Q: A tyrosine sits on a strand of the target, a lipoprotein, with lysines and hydrophobic side chains nearby. What does a nanobody need to bind there?

The target sequence: MKYPKLVPDRMCTTEMEVVIYGEGLSETGSPIIVCQKKLKCNYQDKAYTKLTAEQKIVTLDGKAYFDGDICPKQSVISSGYVKVFGVKRSIYQGTKARNPDGTVNFTLLELN

The starting nanobody: EVQLVESGGGLVQAGGSLRLSCVASGITDSDPPLAWYRQPPGNERDWVATILGGMPNYADSVKGRFTVSRDNAKNTLYLQMNSLEPEDTATYYCWDVINGIWGQGTLVTVSS

A model of the two together, with the target as the first chain:
């Protein structure tokens, strides 16, 4: 294997339901679901801060790290939700972290 | 703009120790995943260690000898290298896993 799993299975002790929305709305005005999966992840249930491109500080409620590309159909993950420990949390941003050769190593979901 | 600057490299005898530092600037996340890679002379870059979600992971070849840590107040990633062997000779790079950004590297030479 050329690159290691940066999120190894032993770190993925939390099960999440993950729903990722695509672009646009359905005919009834609801979000379009492009991926819906139950996955194990490394869940960091701890508030942290992030500086947006508009120079605004946001506080987020947690991060979830998933091995691999959890939604290959969607190149950009911008909206959706997860369910974890009976709580629904919105996806603030998803990022596909890449190996030096450009392949996806893991997926990060930032939650609020 | 993310910038990573490594330091602490040098010449050390086998069995010795070094501590590498990587000072990060422009990172917008208060708890970013960061990694160490190394490039032995004439070879490709190899993964060494990652700290992700506060949890360290190591390549088998360095496990038990190297320790990765982070000081968030200083935006600095450390690599403590003990029991160094000539095979550890390489340029060591800090890598921002999310943004795909490399530092310029710091050379470690381990003499027999």
């Amino acid at each position: 294997m050329k690159y290691p799993k940066l999120v190894p299975d032993r770190m993925c002790t939390t099960e999440m339901e993950v729903v990722i929305y695509g672009e646009g709305l359905s005919e009834t005005g609801s979000p379009i679901i492009v991926c819906q999966k139950k996955l194990k992840c490394n869940y960091q249930d701890k508030a942290y801060t992030k500086l947006t491109a508009e120079q605004k500080i946001v506080t987020l409620d947690g991060k979830a790290y998933f091995d691999g590309d959890i939604c290959p159909k969607q190149s950009v993950i911008s909206s959706g939700y997860v369910k974890v420990f009976g709580v629904k949390r919105s996806i603030y941003q998803g990022t596909k972290a890449r190996n030096p050769d450009g392949t996806v190593n893991f997926t990060l979901l930032e939650l609020n | 703009e993310v910038q990573l600057v490594e330091s602490g490299g040098g010449l050390v005898q086998a069995g010795g120790s070094l501590r590498l530092s990587c000072v990060a600037s422009g990172i917008t996340d208060s708890d970013p995943p960061l990694a160490w890679y190394r490039q032995p002379p004439g070879n490709e870059r190899d993964w060494v260690a990652t700290i992700l979600g506060g949890m360290p992971n190591y390549a088998d070849s360095v496990k038990g000898r190297f320790t990765v840590s982070r000081d968030n107040a200083k935006n600095t990633l450390y690599l403590q290298m003990n029991s160094l062997e000539p095979e550890d000779t390489a340029t060591y790079y800090c890598w921002d896993v999310i943004n795909g950004i490399w530092g310029q590297g710091t050379l470690v030479t381990v003499s027999s």

A: Each round tests substitutions in the binder against the working design, the best so far. All structures and outcomes here are computed, not measured.

Q: Tighter or looser binding after D29S?

A: Looser, by prediction. In CDR1, Asp29 rests against target Tyr48 and forms a salt bridge with target Lys63, whereas serine makes no lasting contact. Leaving that lysine without an acidic partner may be the cost.

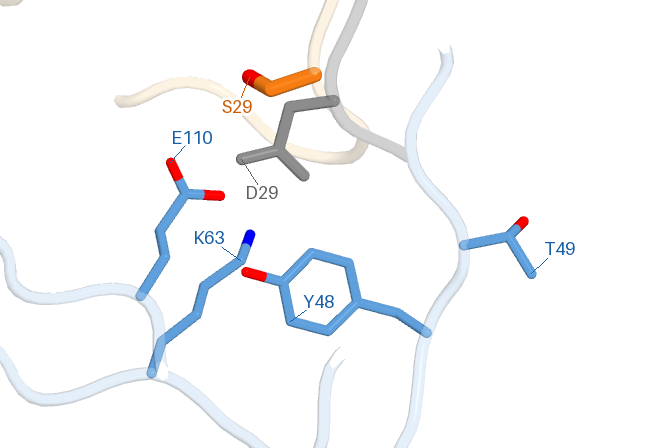
D29S near target Tyr48 and Lys63, with the old side chain gray, the new one orange and target residues blue. The close-ups each come from a single predicted structure, whose polar contacts are dashed; only those that persist from model to model count as bonds in the text.

Q: Should D29T/N99T be considered a gain-of-binding variant?

A: No, it is predicted to lose binding. Thr29 still touches target Tyr48 but cannot form the salt bridge. Binder position 99, in CDR3, has no stable contact before or after. The starting design stays.

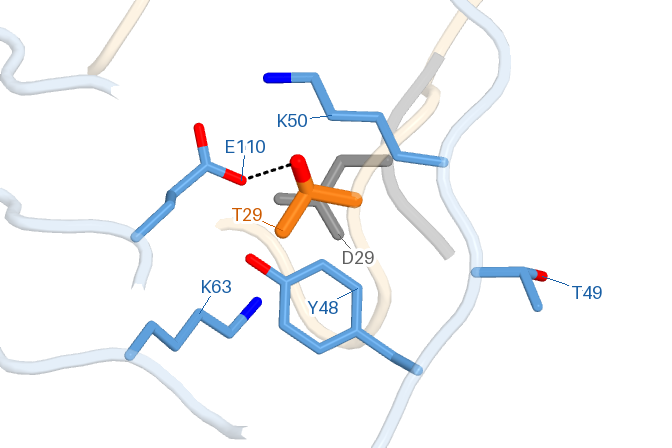
D29T beside target Tyr48, Thr49 and Lys63.

Q: Briefly: M55F/I98A and binding?

A: The pair impairs it in the model. In CDR2, Phe55 meets target Met11 as methionine does. In CDR3, Ile98 lies against target Phe106 and Leu108, while alanine only grazes target Thr95. Lost hydrophobic packing is a plausible cause, though neither substitution is tested alone.

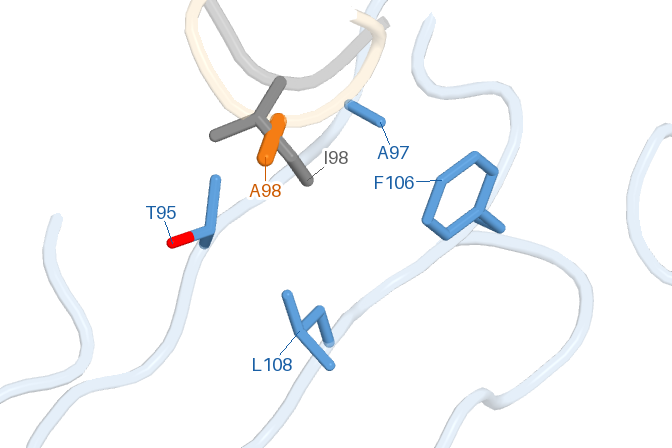
I98A with target Thr95, Phe106 and Leu108.

Q: Tell me if D29K/T50K compromises binding.

A: Yes, predicted binding is severely compromised. Positive charges replace Asp29, which pairs with target Lys63, and CDR2's Thr50, which touches target Leu6. Neither setting seems suited to lysine, but the variant cannot be placed reliably, so its contacts are unknown.

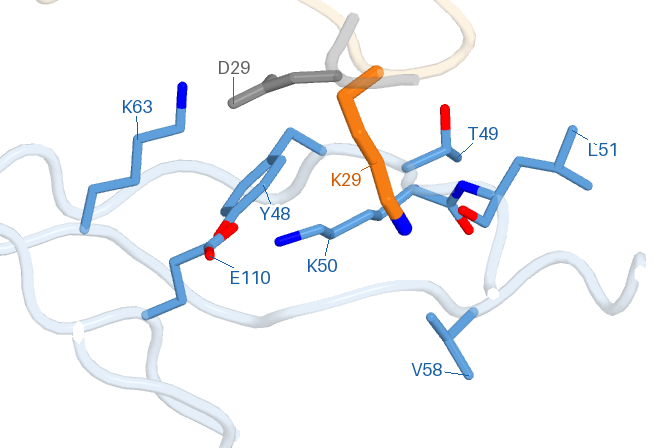
D29K laid onto the earlier design's pose, near target Tyr48, Lys63 and Glu110.

Q: Is binding tighter or looser after P33D/N99T?

A: Tighter, the predictions say, and this becomes the working design. CDR1's Pro33 only brushes target Tyr65. Aspartate packs against that tyrosine, hydrogen-bonds to it and takes over from binder Asp29 in pairing with target Lys63. Binder Asp31 also gains a salt bridge to target Lys46. Thr99 remains unengaged, so Asp33 looks the likelier contributor.

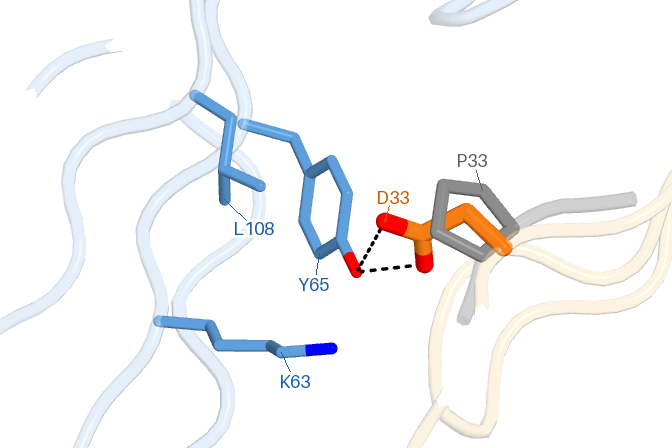
P33D with target Lys63 and Tyr65.

Q: Does L52F count as a gain of binding?

A: No, the predicted loss is large. In CDR2, both Leu52 and phenylalanine contact target Tyr65 and Phe106, so those contacts don't explain it. Neighboring Gly54 loses its backbone hydrogen bond to target Gln44, suggesting that the bulkier ring displaces the loop.

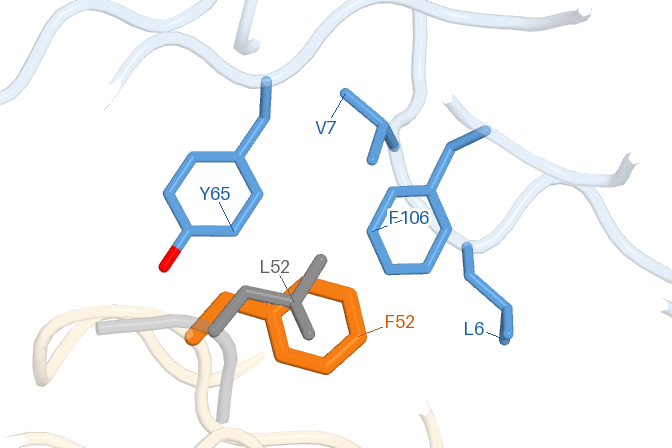
L52F among target Leu6, Tyr65 and Phe106.

Q: In brief, what does G54V do to binding?

A: It has no clear computed effect, so glycine stays. Valine preserves this CDR2 position's backbone bond to target Gln44 and adds packing there. Elsewhere, binder Asp31 loses its salt bridges while Asp29 regains its own, so the changes may cancel.

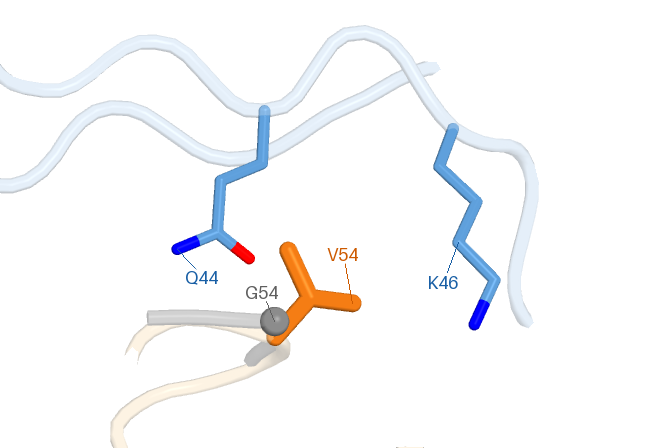
G54V beside target Gln44 and Lys46.

Q: Does S30F compromise binding?

A: No, modelled binding is about the same, and serine is kept. CDR1's Ser30 bonds backbone to backbone with target Thr49. Phenylalanine retains that link, trading serine's side-chain hydrogen bond for packing against target Thr49 and Leu51.

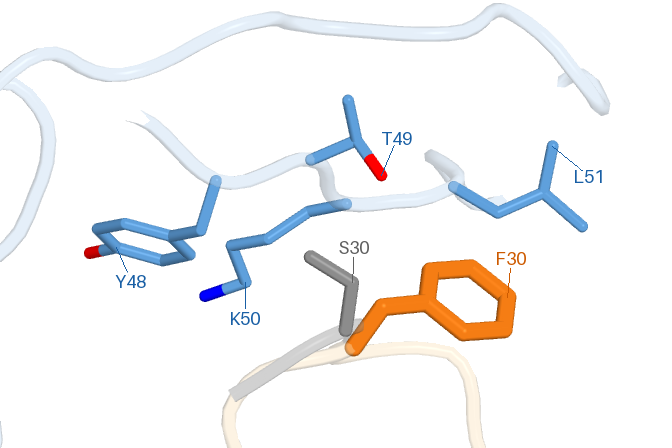
S30F along target Thr49 and Leu51.

Q: Tighter or looser with D31L?

A: Neither, really, in the prediction, so Asp31 remains in CDR1. Leucine gives up the salt bridges to target Lys46 and Lys63 but still lies against both and against target Tyr48. Binder Asp29 pairs with target Lys63 again, which may compensate.

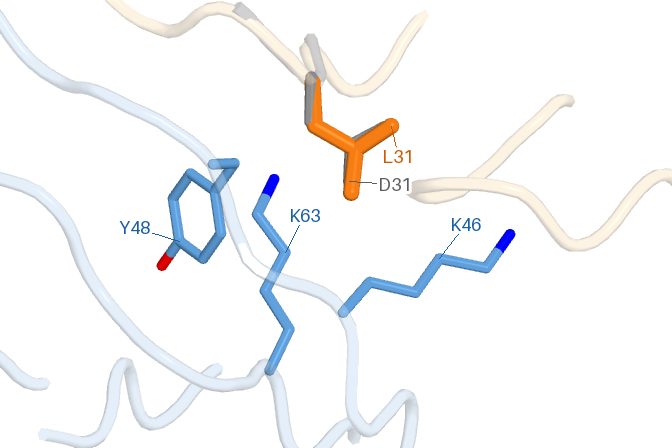
D31L among target Lys46, Tyr48 and Lys63.

Q: Is T28V/G53N a gain-of-binding variant?

A: No, it is expected to bind far worse. In CDR1, Val28 touches target Leu51 but lacks threonine's backbone bond to it. In CDR2, Asn53 hydrogen-bonds to target Asn42 but forfeits glycine's backbone bond to target Tyr65. Either loss could be responsible.

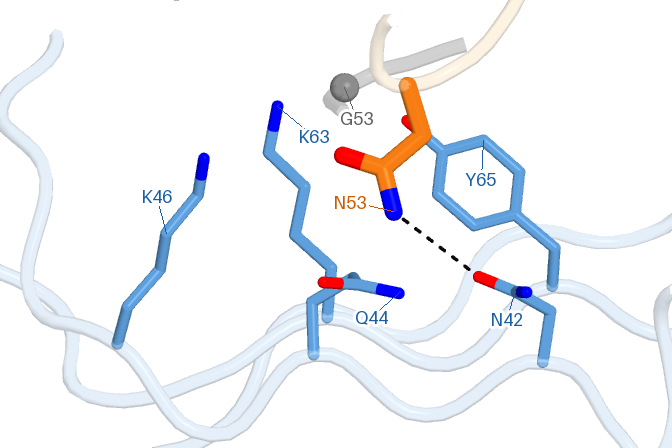
G53N near target Asn42, Gln44 and Tyr65.

Q: Briefly: L52Q and binding?

A: It sharply impairs predicted binding. Glutamine still reaches target Tyr65, but leucine's contact with target Phe106 and its backbone bond to target Gln44 disappear. A polar amide probably suits this aromatic patch poorly.

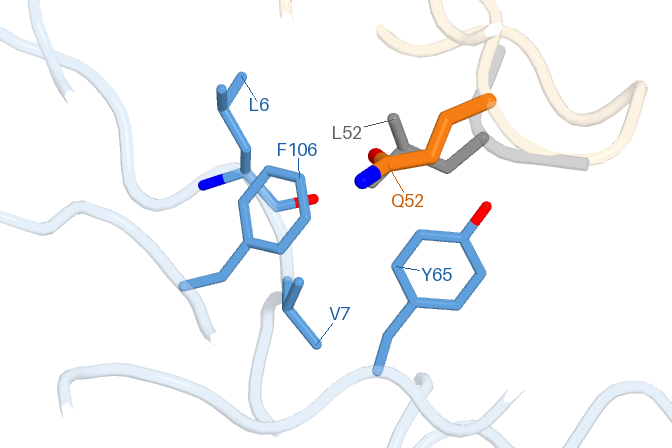
L52Q facing target Tyr65 and Phe106.

Q: Tell me whether D31E/I98G compromises binding.

A: Yes, in the model it does. Glu31 keeps the salt bridge to target Lys46, but loses aspartate's packing and its bridge to target Lys63. Gly98 has no side chain to replace isoleucine against target Thr95 and Phe106. Trimming Ile98 again accompanies a loss, though again alongside another substitution.

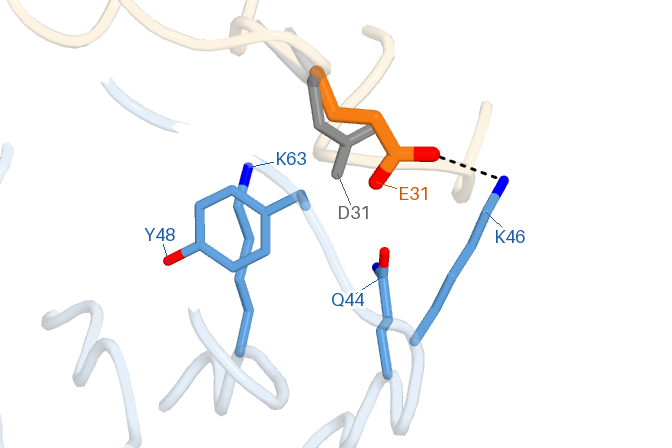
D31E with target Lys46, Tyr48 and Lys63.

Q: Tighter or looser binding after D33F/P56Y?

A: Much looser, as computed. Phe33 contacts target Tyr65 and Leu108 but cannot supply aspartate's hydrogen bond or salt bridge, and binder Ser30 loses its backbone pairing with target Thr49. In CDR2, Pro56 skims target Met11, while tyrosine finds no steady partner. The lost polar bonds may matter, but so may removing the proline.

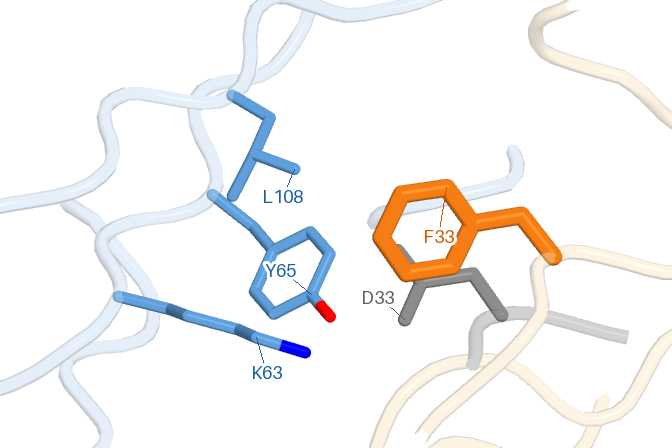
D33F beside target Lys63, Tyr65 and Leu108.

Q: Should G54N be considered a gain of binding?

A: No, it is predicted to be neutral and is not carried forward. Asparagine keeps glycine's backbone bond to target Gln44, adding packing and a side-chain hydrogen bond. As with valine, extra contact here brings no evident benefit.

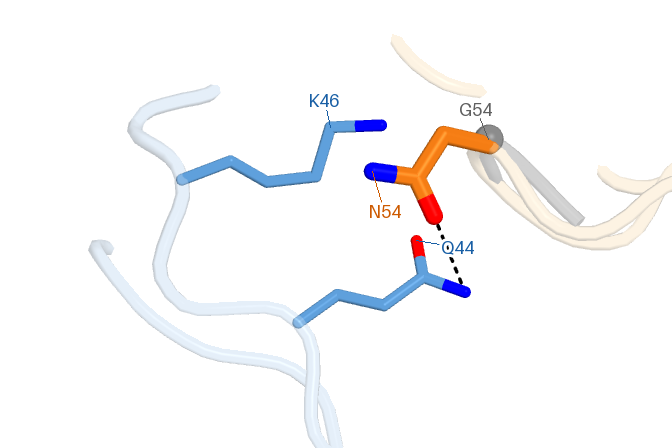
G54N next to target Gln44 and Lys46.

Q: In short, D29T alone and binding?

A: It improves predicted binding and joins the working design. Asp29 touches target Tyr48 and Lys50 but sits near the negative charge of target Glu110. Threonine removes that repulsion and hydrogen-bonds to the backbone of target Thr49. Unlike in the second round, binder Asp33 is there to pair with target Lys63, which probably makes the charge at position 29 dispensable.

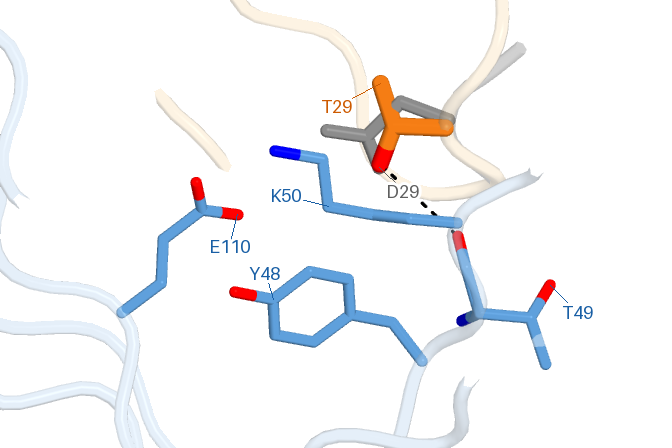
D29T near target Thr49, Lys50 and Glu110.

Q: Tell me if L52I/V97F compromises binding.

A: Yes, heavily, according to the prediction. Ile52 holds on to target Tyr65 and Phe106 but loses leucine's contact with target Leu6 and its backbone bond to target Gln44. In CDR3, Phe97 keeps valine's contact with target Phe106 and also reaches Leu6. Binder Asp33 loses its salt bridge. Either altered branching or added bulk could be shifting the fit.

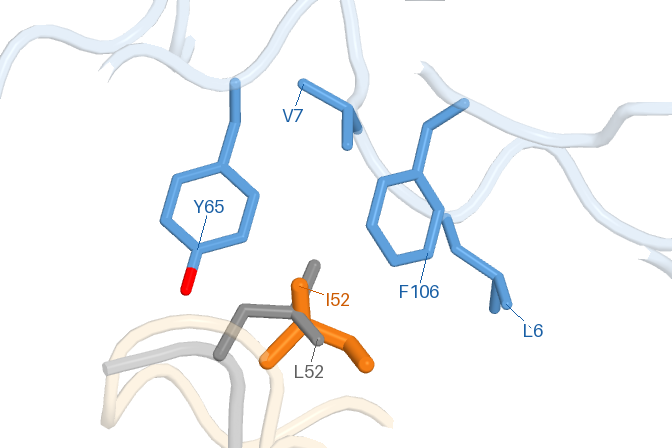
L52I among target Leu6, Tyr65 and Phe106.

Q: Which design comes out best overall?

A: The one carrying D29T/P33D/N99T, which has a confidently modelled interface and is predicted to bind far better than the start. It differs from the unsuccessful D29T/N99T variant only by P33D, which isolates the value of Asp33 in that background.

Its sequence: EVQLVESGGGLVQAGGSLRLSCVASGITTSDPDLAWYRQPPGNERDWVATILGGMPNYADSVKGRFTVSRDNAKNTLYLQMNSLEPEDTATYYCWDVITGIWGQGTLVTVSS

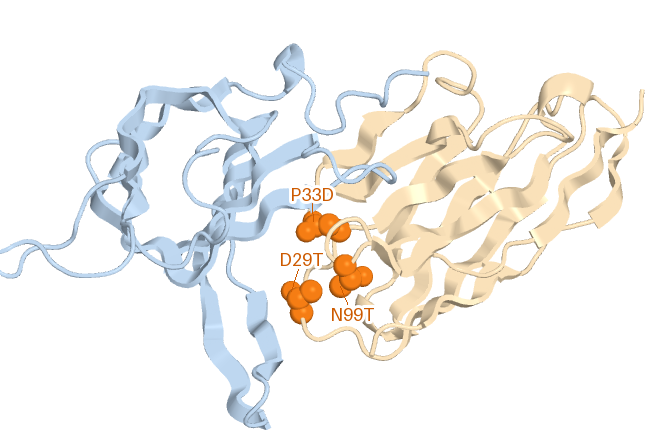
The final complex, target pale blue and binder pale orange, with the D29T/P33D/N99T side chains as orange spheres.

Q: What does this target want from a binder?

A: The predictions favor a CDR1 that pairs its backbone with the target strand at Thr49 and Leu51, and an aspartate at binder position 33 to engage target Lys63 and Tyr65. With that acid present, they prefer neutral threonine at binder position 29, near target Glu110.

They also favor binder Leu52 against target Leu6, Tyr65 and Phe106, apparently for both its shape and its hydrophobicity. Less certainly, they support keeping the binder's hydrophobic Ile98 and the backbone bonds of Thr28 and Gly53. Binder positions 30, 31 and 54 tolerate the single substitutions tried, without gain. The changes to avoid are an aromatic or polar replacement for Leu52 and, judging only from paired substitutions, lysines at binder positions 29 and 50 or phenylalanine at 33.